# An antibody against a mycobacterial helix-turn-helix protein

The surface this antibody covers is mostly helical, with a few loop residues alongside, and it mixes hydrophobic side chains with charged and polar ones. It belongs to a helix-turn-helix protein from Mycobacteriaceae, and the sequence used may be just one domain.

Target: MSMTPQTDQLGEVYMYVRDHKKIVRLMICQEVSQREVSTAAGWKSHSYLGRILRGEVRTLDTDPALRIAHFLKVPVDDLFATKVDKKVVQKGRENRTRGVA

The binder is an antibody Fv, made of the variable domains of a heavy chain (HC) and a light chain (LC).

Starting design: VH: QVQLVQSGAEVKKPGSSVKVSCKASGGRSKDVSYGWVRQAPGQGLEWVGSVSPTSGTANYARKFQGRVTITADKSSNIAYMELTSLRFEDTAVYYCARFHELNLSVDPSLLSSGFLVWGQGTTVTVSS VL: QSALTQPPSASGSPGQSVTISCTGTYNDDDGYVSISWYQQHAGKVPKLMIFEDNLRLSGVPDRFSGSKSGNTASLTVSGLQAEDEADYYCSSYINSLRTTVFGGGTKLTVL

The two are predicted to dock like this:
Amino acid sequence: MSMTPQTDQLGEVYMYVRDHKKIVRLMICQEVSQREVSTAAGWKSHSYLGRILRGEVRTLDTDPALRIAHFLKVPVDDLFATKVDKKVVQKGRENRTRGVA
Amino acid sequence: QVQLVQSGAEVKKPGSSVKVSCKASGGRSKDVSYGWVRQAPGQGLEWVGSVSPTSGTANYARKFQGRVTITADKSSNIAYMELTSLRFEDTAVYYCARFHELNLSVDPSLLSSGFLVWGQGTTVTVSS
Amino acid sequence: QSALTQPPSASGSPGQSVTISCTGTYNDDDGYVSISWYQQHAGKVPKLMIFEDNLRLSGVPDRFSGSKSGNTASLTVSGLQAEDEADYYCSSYINSLRTTVFGGGTKLTVL
């Protein structure tokens, strides 16, 4: 239930990479470069995308994720899962179960 | 959606040269690499060489080193292969093809797509 | 330059599985090598089927699968059908040299 302000339900929204190899396969098959996808994502450097493609980074902001999916002509849910940061509910650094909206 | 259209058939004398063009249309990127693969009558596929339009770097099969020049014009989306000192055994269909590399900054993690899109082929006949 | 060895022919009856081998000799200093597979019907241009050893292109039937173990790559065609009759080429990309090598090809006959 919720009696106080529902601040934990308005936590930071981010995207989680489902399978970086699917992004790699799409880029290969569509003949688009790492630099072109990074530019579409709104990034000045292609190094962050490189870390995503290697599986070293599994998260990114919502806007870049939407832009990448659009550029690669697939639904965003094919490549990324939407996640919500629930840290507002946990007043300390606690390993709490995430609230489900 | 990418299409590769090659220049027309050539009949050449031994010792002469041939230059085959390959124009890409409908592609999403100008940074894709081009390769040239030939197939003599009744024979298998043989790689001649490849070029990256971004770097201009070309790599050639050893047997063609010194006789082949492969170039690409990024702005026009045209790749070229020039083969000199033609011999009877150079009679073949010459294919251009596009391939894509991703450099993930971890050697040997460089990925290559293989040749995704092929041109229709250009028959080069070397006869006296 | 490295060499890729394929059997010159292979055959099977409809519904069977056939495996085409591709065995390479690689220079140990050349680093990573990735294998691709191409299908070529008579009179047609080659068509890429598999790249990066086992990644099937969109539109390629699931019955085509690739694998690699040691210096040997394999293309397996299961549920063999008449339209699978074609020449099949393996190809390697030698990363350190940025060069490509094709195998000699395998003629697959559907009995």
């Amino acid at each position: 239930m919720s009696m106080t302000p529902q601040t934990d339900q308005l936590g930071e929204v981010y995207m989680y990479v489902r399978d970086h190899k699917k992004i790699v396969r799409l880029m290969i098959c569509q003949e688009v470069s790492q630099r072109e996808v990074s530019t579409a994502a709104g990034w000045k450097s292609h190094s962050y995308l490189g870390r995503i493609l290697r599986g070293e980074v599994r998260t990114l902001d919502t806007d870049p994720a939407l832009r990448i999916a659009h550029f690669l002509k697939v639904p965003v849910d094919d490549l990324f899962a939407t996640k919500v940061d629930k840290k507002v509910v946990q007043k300390g650094r606690e390993n709490r179960t995430r609230g489900v909206a | 959606q990418v299409q590769l259209v090659q220049s027309g058939a050539e009949v050449k004398k031994p010792g002469s040269s041939v230059k085959v063009s390959c124009k890409a249309s409908g592609g999403r990127s100008k940074d894709v690499s081009y390769g040239w693969v030939r197939q003599a009558p009744g024979q298998g596929l043989e790689w001649v060489g490849s070029v990256s339009p971004t770097s201009g770097t070309a790599n050639y099969a050893r047997k063609f080193q010194g006789r082949v020049t492969i170039t690409a014009d990024k702005s026009s989306n045209i790749a070229y292969m020039e083969l000199t000192s033609l011999r009877f055994e150079d009679t073949a269909v010459y294919y251009c093809a596009r391939f894509h590399e991703l450099n993930l900054s971890v050697d040997p993690s460089l990925l290559s797509s293989g040749f995704l899109v092929w041109g229709q082929g250009t028959t080069v006949t070397v006869s006296s | 330059q490295s060499a890729l060895t394929q059997p010159p022919s292979a055959s099977g009856s409809p519904g069977q599985s056939v495996t085409i081998s591709c065995t390479g000799t690689y220079n140990d200093d050349d680093g990573y090598v990735s294998i691709s597979w191409y299908q070529q019907h008579a009179g047609k241009v080659p068509k890429l089927m598999i790249f990066e050893d086992n990644l099937r292109l969109s539109g390629v039937p699931d019955r085509f699968s690739g694998s690699k173990s040691g210096n040997t790559a394999s293309l397996t065609v299961s549920g063999l059908q008449a339209e699978d009759e074609a020449d099949y080429y393996c190809s390697s990309y030698i990363n350190s040299l940025r060069t490509t090598v094709f195998g000699g090809g395998t003629k697959l006959t559907v009995l």

Every structure and every effect on binding here is computed, and none is measured. Residues are numbered sequentially along each chain, not by an antibody scheme. Each step makes several substitutions in the working design, the best so far, and is compared with it.

## The loops around the binding site

Step 1 changes HC V to D at position 32 and LC L to I at position 55, and it comes out behind in the prediction. The first puts a charge at a hydrophobic position in CDR-H1, and the second moves a side-chain branch in CDR-L2. Neither the starting design nor this variant has a reliable placement on the target, so contacts cannot explain the loss. The starting design remains the working design.

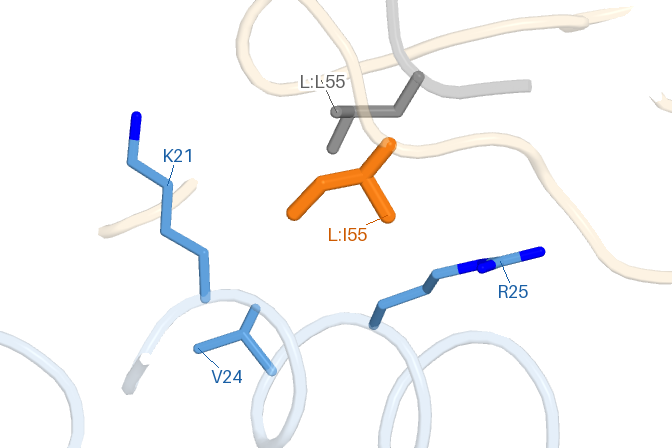
LC L to I at position 55 with target K21, V24 and R25; close-ups show the old side chain in gray, the new one in orange and target residues in blue. These views use one predicted model apiece and draw its polar contacts as dashes; the description keeps to bonds found in a majority of the models.

Step 2 pairs HC R to K at position 98 with LC L to N at position 55. Predicted binding is weaker. Lysine keeps the positive charge at the base of CDR-H3 but lacks arginine's broad hydrogen-bonding group, and asparagine makes the CDR-L2 position polar. With the placement still uncertain, the cause is unresolved.

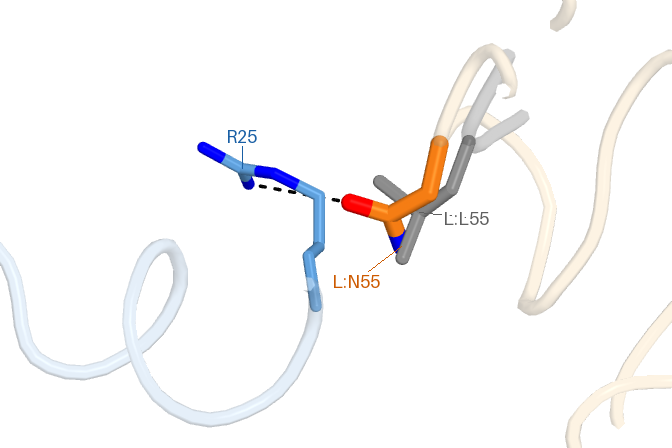
LC L to N at position 55, with target R25.

Step 3 makes HC H to F at position 100, N to D at position 103 and L to N at position 104, plus LC F to Y at position 51. The result is a predicted loss. CDR-H3 gains a nonpolar ring and becomes more polar further along, while an LC framework ring gains a hydroxyl. There are no trustworthy contacts to interpret.

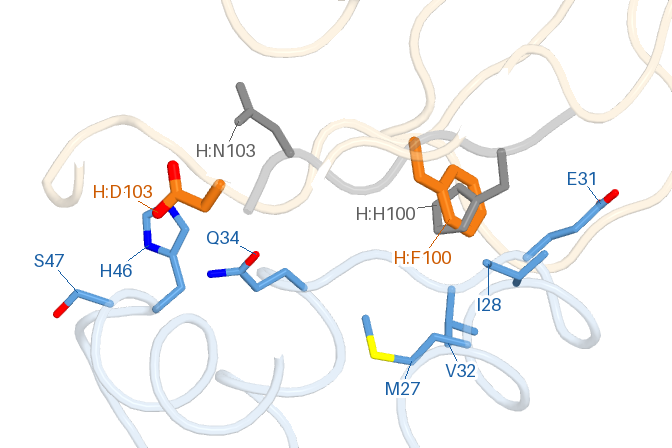
HC H to F at position 100 and N to D at position 103, with target M27, I28, E31, V32, Q34, H46 and S47.

Step 4 changes HC S to Y at position 29, V to G at position 32, R to Y at position 98 and L to W at position 102. Together they are predicted to weaken binding. Large aromatic side chains can bury much surface, but adding them to CDR-H1 and CDR-H3 in this combination yields no settled binding mode.

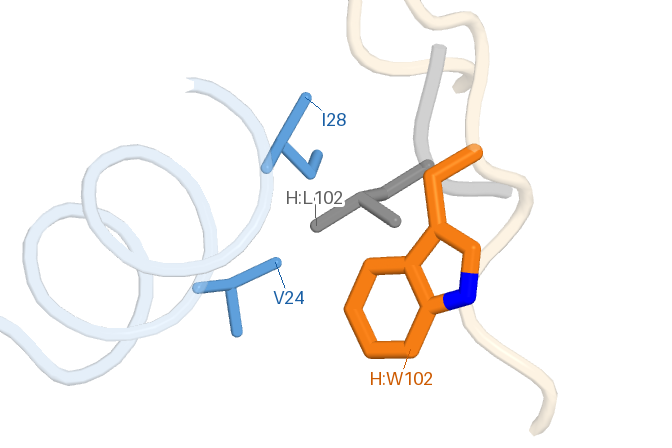
HC L to W at position 102, with target V24 and I28 and the old binder laid onto the new pose.

Step 5, HC S to G at position 105 and S to L at position 113, comes out behind in the prediction. Both substitutions remove a hydroxyl from CDR-H3, one adding flexibility and the other hydrophobic bulk. The complex is too uncertain to show which matters.

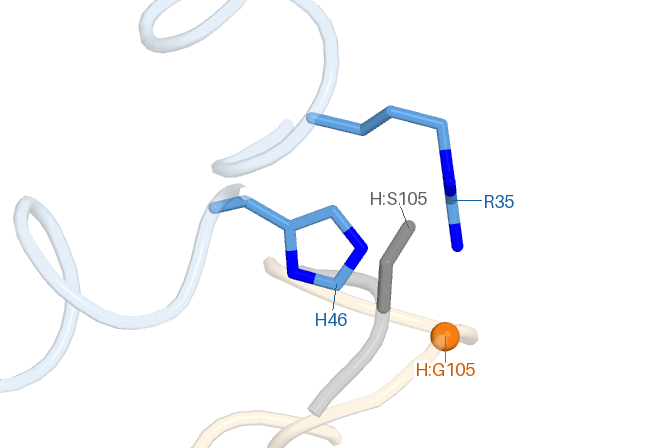
HC S to G at position 105, with target R35 and H46 and the old binder laid onto the new pose.

Step 6 combines HC S to F at position 29, L to M at position 104, S to L at position 113 and V to L at position 117. This variant is predicted to bind more weakly. Its loops are more hydrophobic overall, yet they find no definite seat on the target.

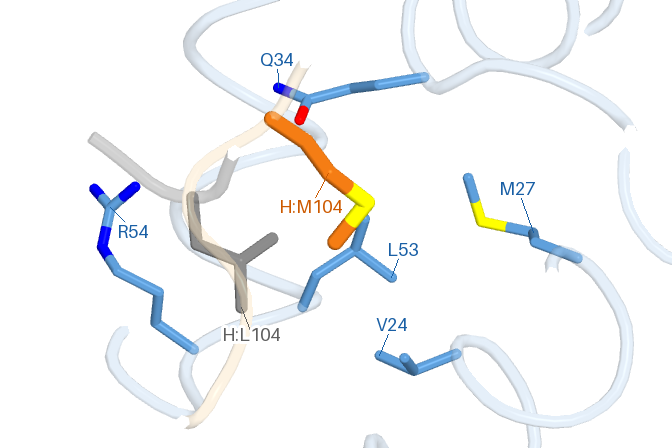
HC L to M at position 104, with target V24, M27, Q34, L53 and R54.

## CDR-H3 and the light-chain flank

Step 7 makes HC L to A at position 104, V to T at position 106 and S to D at position 113, with LC F to I at position 51. Predicted binding is weaker. Here CDR-H3 becomes less hydrophobic and the LC framework loses a ring. This opposite shift in chemistry also leaves the contacts undefined.

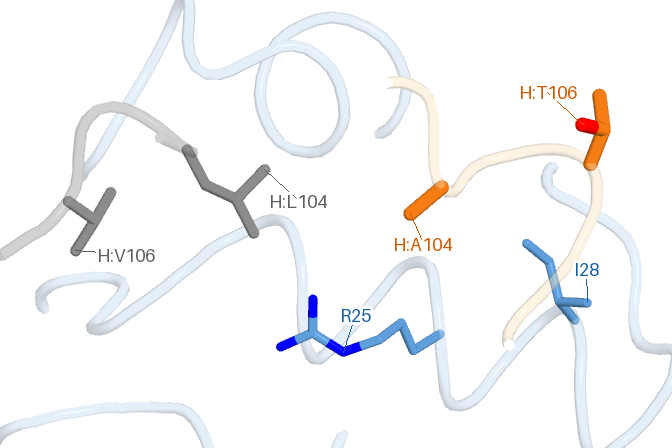
HC L to A at position 104 and V to T at position 106, with target R25 and I28 and the old binder laid onto the new pose.

Step 8 brings HC D to K at position 31 and LC F to W at position 51, for a predicted loss. One reverses a charge in CDR-H1 and the other enlarges the framework ring. Without a dependable structure, neither can be singled out.

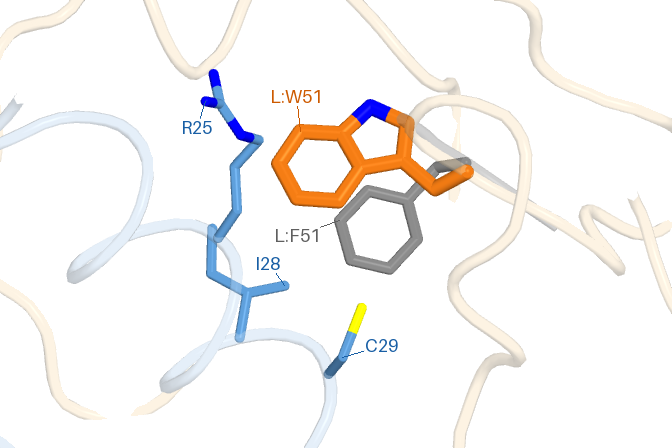
LC F to W at position 51, with target R25, I28 and C29 and the old binder laid onto the new pose.

Step 9 changes HC H to M at position 100 and LC L to E at position 55, leaving predicted binding about the same. A flexible nonpolar side chain in CDR-H3 and an acid in CDR-L2 do not settle the placement, and the pair is not kept.

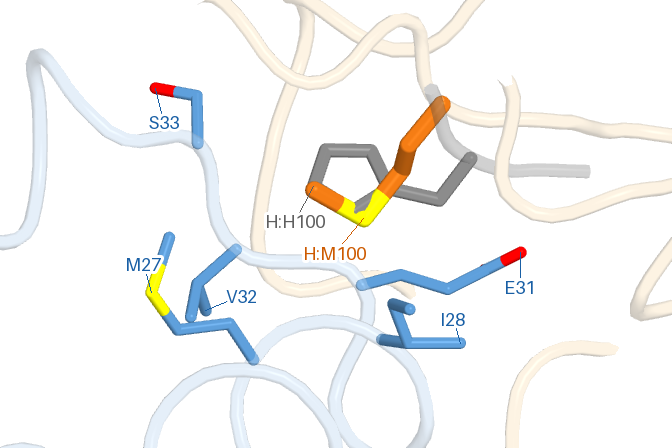
HC H to M at position 100, with target M27, I28, E31, V32 and S33.

Step 10 makes HC S to A at position 29, R to Y at position 98 and L to V at position 116, plus LC F to K at position 51. It comes out behind in the prediction. A positive charge leaves CDR-H3 and another appears in the LC framework, with no reliable contacts to explain the effect. The working design is still the starting sequence.

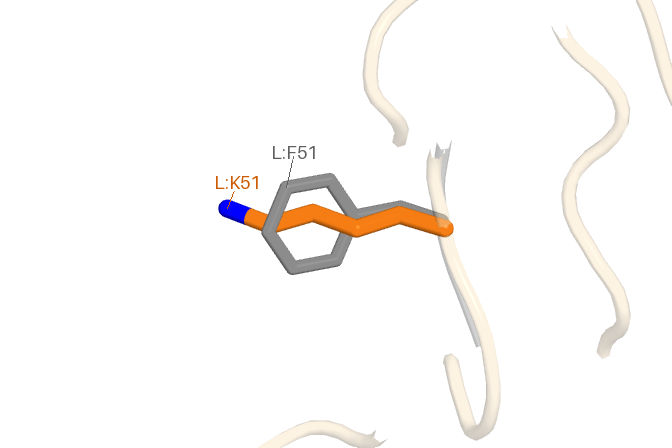
LC F to K at position 51, with the old binder laid onto the new pose and no target residue close enough to draw.

Step 11 changes HC H to Y at position 100 and L to T at position 116. It comes out ahead in the prediction, and both substitutions enter the working design. The antibody now has a defined placement, in which HC Y100 rests against target I28, E31 and V32 and hydrogen-bonds to the backbone of target V32 and S33. Tyrosine plausibly suits this spot because it offers a ring for the nonpolar surface and a hydroxyl for exposed backbone. HC T116 makes no consistent target contact at this stage, but it may influence the base of the loop, so the gain belongs to the pair.

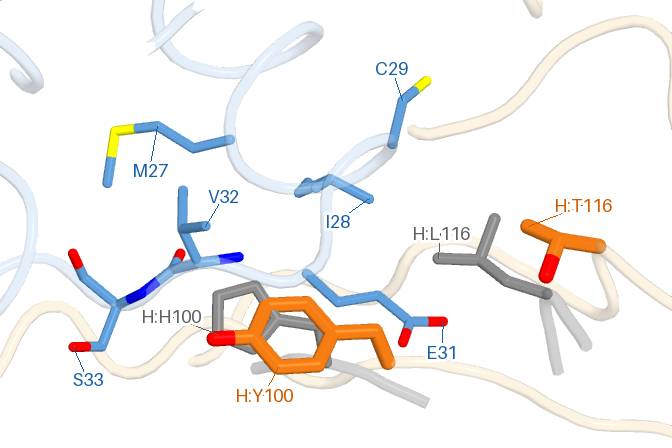
HC H to Y at position 100 and L to T at position 116, with target M27, I28, C29, E31, V32 and S33.

## The patch around target I28 and E31

Step 12 makes HC R to L at position 28, R to N at position 98, Y to I at position 100 and D to E at position 107. The predicted loss is large. In the working design, HC R28 forms a salt bridge with target E36, lies against target E31 and hydrogen-bonds to its backbone. HC R98 forms a salt bridge with that same E31, and HC D107 touches target R54.

The variant has no reliable placement and is discarded. Removing both arginines from an acidic patch is a likely cost, as is replacing the tyrosine with a side chain that cannot hydrogen-bond, but the effects cannot be separated.

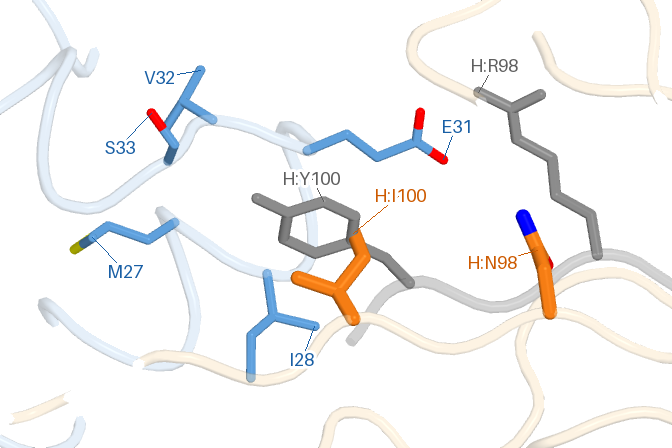
HC Y to I at position 100 and R to N at position 98, with target M27, I28, E31, V32 and S33.

Step 13 changes HC R to D at position 28, L to E at position 102, L to F at position 104 and S to T at position 105. Predicted binding is far weaker. Beforehand, HC L102 sits against target M27 and I28, HC L104 meets target L53, and HC S105 hydrogen-bonds to target H46. Afterwards no contact can be trusted. The new acids are plausible causes, since one would face target glutamates and the other a hydrophobic surface. None of the set is kept.

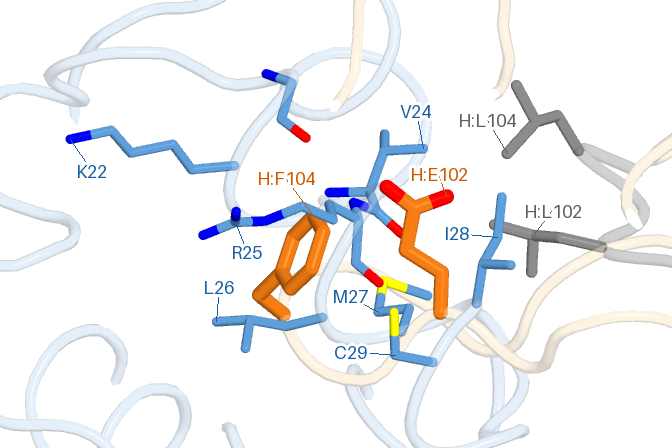
HC L to E at position 102 and L to F at position 104, with target K21, K22 and V24 through C29 and the variant laid onto the earlier pose.

Step 14, HC R to H at position 98 and Y to H at position 100, falls far behind in the prediction. The defined placement disappears, and with it the salt bridge to target E31 and the tyrosine's contacts. Histidine is mostly neutral and shorter than either residue, so it probably stands in poorly for both. HC T116 is still present and evidently cannot hold the arrangement in this variant.

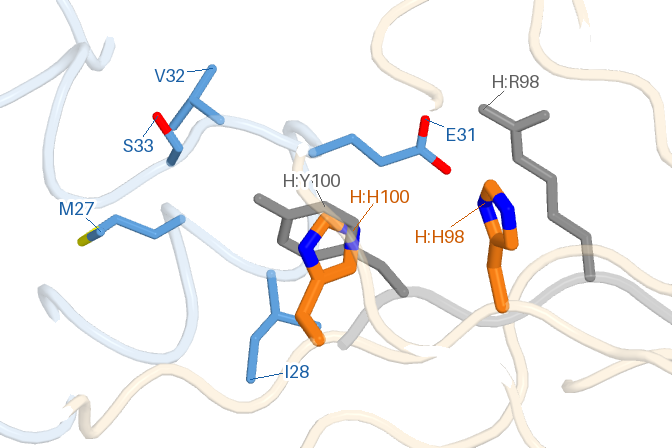
HC Y to H at position 100 and R to H at position 98, with target M27, I28, E31, V32 and S33.

Step 15 pairs HC L to M at position 102 with LC R to L at position 56, and is predicted to weaken binding. In the working design HC L102 covers target M27 and I28, while LC R56 only grazes target R25. The variant's placement is uncertain. Methionine keeps the hydrophobic character, so leucine's branched shape may matter, but the LC substitution could equally be responsible. The working design remains that of step 11.

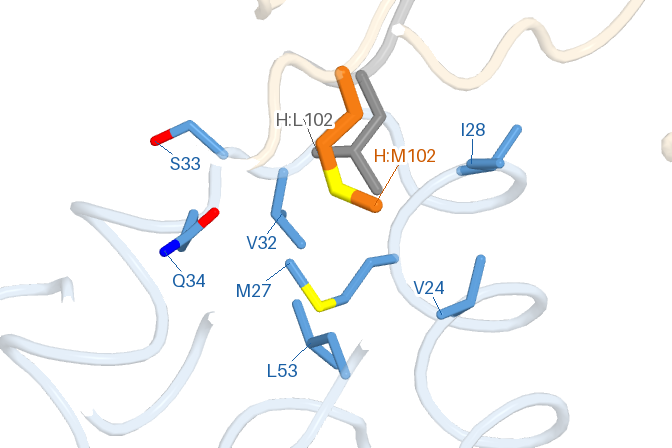
HC L to M at position 102, with target V24, M27, I28, V32, S33, Q34 and L53.

## CDR-H3 and CDR-L3

Step 16 pairs HC G to A at position 114 with LC T to F at position 100, and is predicted to strengthen binding. Both are carried forward. Neither position keeps up contact with the target before or after, but the antibody shifts. HC R28 gives up its salt bridge to target E36 and its hydrogen bond to the E31 backbone. It now lies against target V32 and hydrogen-bonds to target Q30 and the F71 backbone. HC Y100 loses its hydrogen bond to the backbone of target V32.

The benefit is presumably indirect. Alanine restricts a backbone more than glycine does, and phenylalanine may alter how the loops pack together.

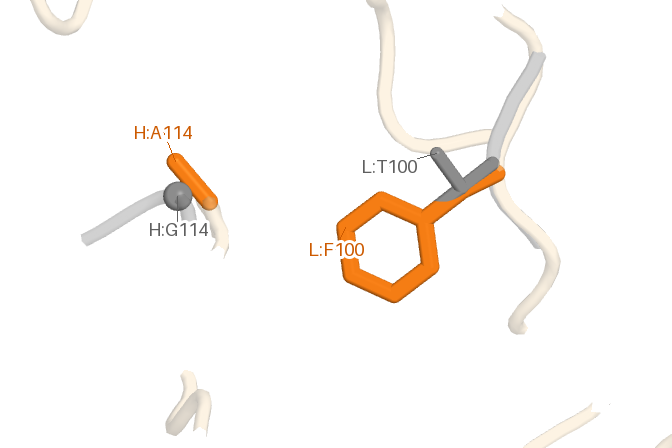
HC G to A at position 114 and LC T to F at position 100, with the old binder laid onto the new pose and no target residue close enough to draw.

Step 17 makes HC Y to N at position 100 and L to G at position 102, for a large predicted loss. In the working design, HC Y100 now hydrogen-bonds to the backbone of target M27 and I28 and presses against I28 and E31. HC L102 also leans on target I28. Asparagine can hydrogen-bond but has no ring, and glycine has no side chain, so the pair probably uncovers this hydrophobic spot. The variant has no definite placement and is dropped.

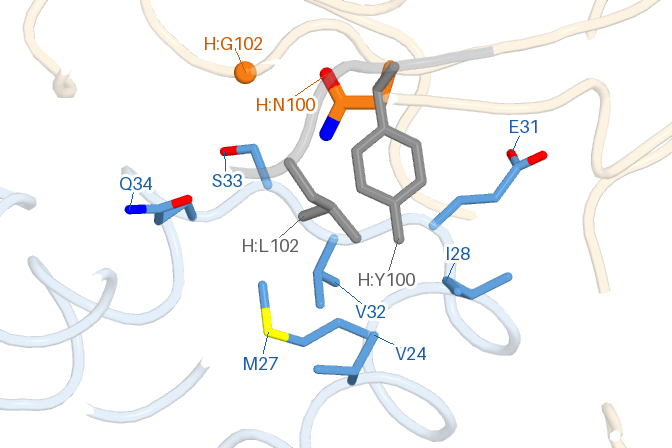
HC Y to N at position 100 and L to G at position 102, with target V24, M27, I28 and E31 through Q34 and the variant laid onto the earlier pose.

Step 18 makes HC F to V at position 99, V to S at position 106 and F to L at position 115, plus LC R to G at position 98. The predicted gain is large, and all are kept. Only HC position 106 reaches the target with any regularity: valine brushes target R54 and E56, and serine brushes just R54.

The main contact changes lie elsewhere. HC Y100 gains packing against target M27, and its hydrogen bonding moves from the backbone of M27 and I28 back to that of V32. HC L104 leaves target V24 and meets R54. Smaller side chains may let CDR-H3 settle more favorably, but the edited residues' own contacts do not explain the gain.

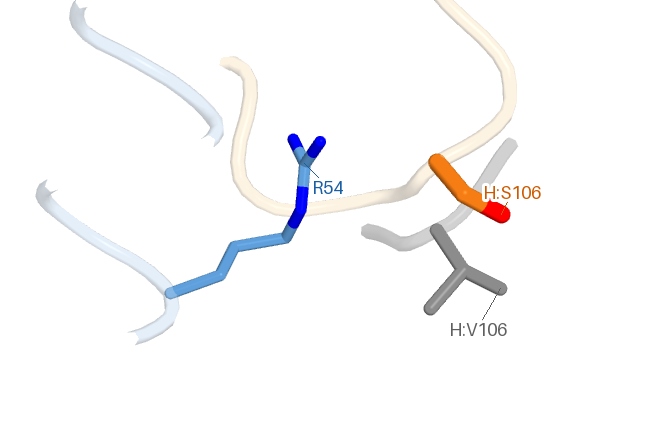
HC V to S at position 106, with target R54 and the old binder laid onto the new pose.

## The whole interface

The best design carries the substitutions of steps 11, 16 and 18. It is predicted to bind far more tightly than the start, although confidence in its modelled interface is only moderate.

Final design: VH: QVQLVQSGAEVKKPGSSVKVSCKASGGRSKDVSYGWVRQAPGQGLEWVGSVSPTSGTANYARKFQGRVTITADKSSNIAYMELTSLRFEDTAVYYCARVYELNLSSDPSLLSSALTVWGQGTTVTVSS VL: QSALTQPPSASGSPGQSVTISCTGTYNDDDGYVSISWYQQHAGKVPKLMIFEDNLRLSGVPDRFSGSKSGNTASLTVSGLQAEDEADYYCSSYINSLGTFVFGGGTKLTVL

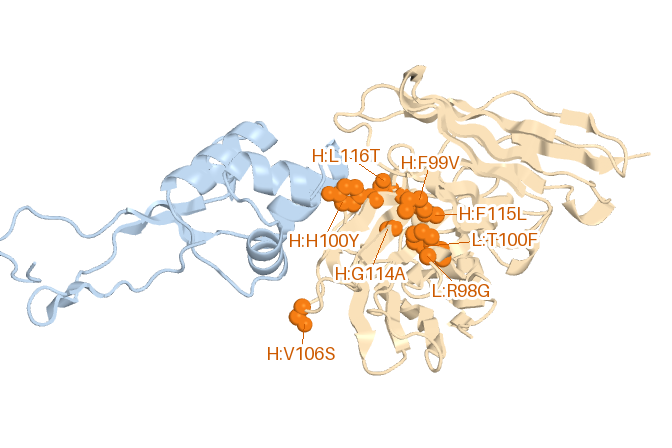
The final complex, with the target in pale blue, the binder in pale orange and side chains that differ from the start as orange spheres.

The predictions favor a binder that surrounds target I28 and engages the polar groups beside it. At the center is a tyrosine at HC position 100, packed against target M27, I28, E31 and V32 and hydrogen-bonded to the V32 backbone. No design with H, F, M, I or N there has a reliable placement, though each also differs elsewhere. HC T116, LC F51 and LC L57 add to the cover over target I28, and LC L55 lies against target K21 and V24.

Arginine is favored at HC position 98, where it pairs with target E31, itself flanked by HC V2 and V32. It is also favored at HC position 28, reaching target Q30, V32 and F71. Further along CDR-H3, a leucine at HC position 104 meets target L53 and R54, and hydrogen bonds run from the backbone of HC N103 to target Q34 and from that of HC L104 and S105 to target R54.

The predictions disfavor combinations that remove those arginines or the tyrosine. They also disfavor every tested set that replaces HC L102, even though that leucine is not among the final contacts. Like charges remain close, HC R28 to target K73 and HC D31 to target E36, at a cost no step isolates. Overall, the predictions favor keeping the tyrosine, arginines and hydrophobic cover intact while adjusting the loop residues that support them.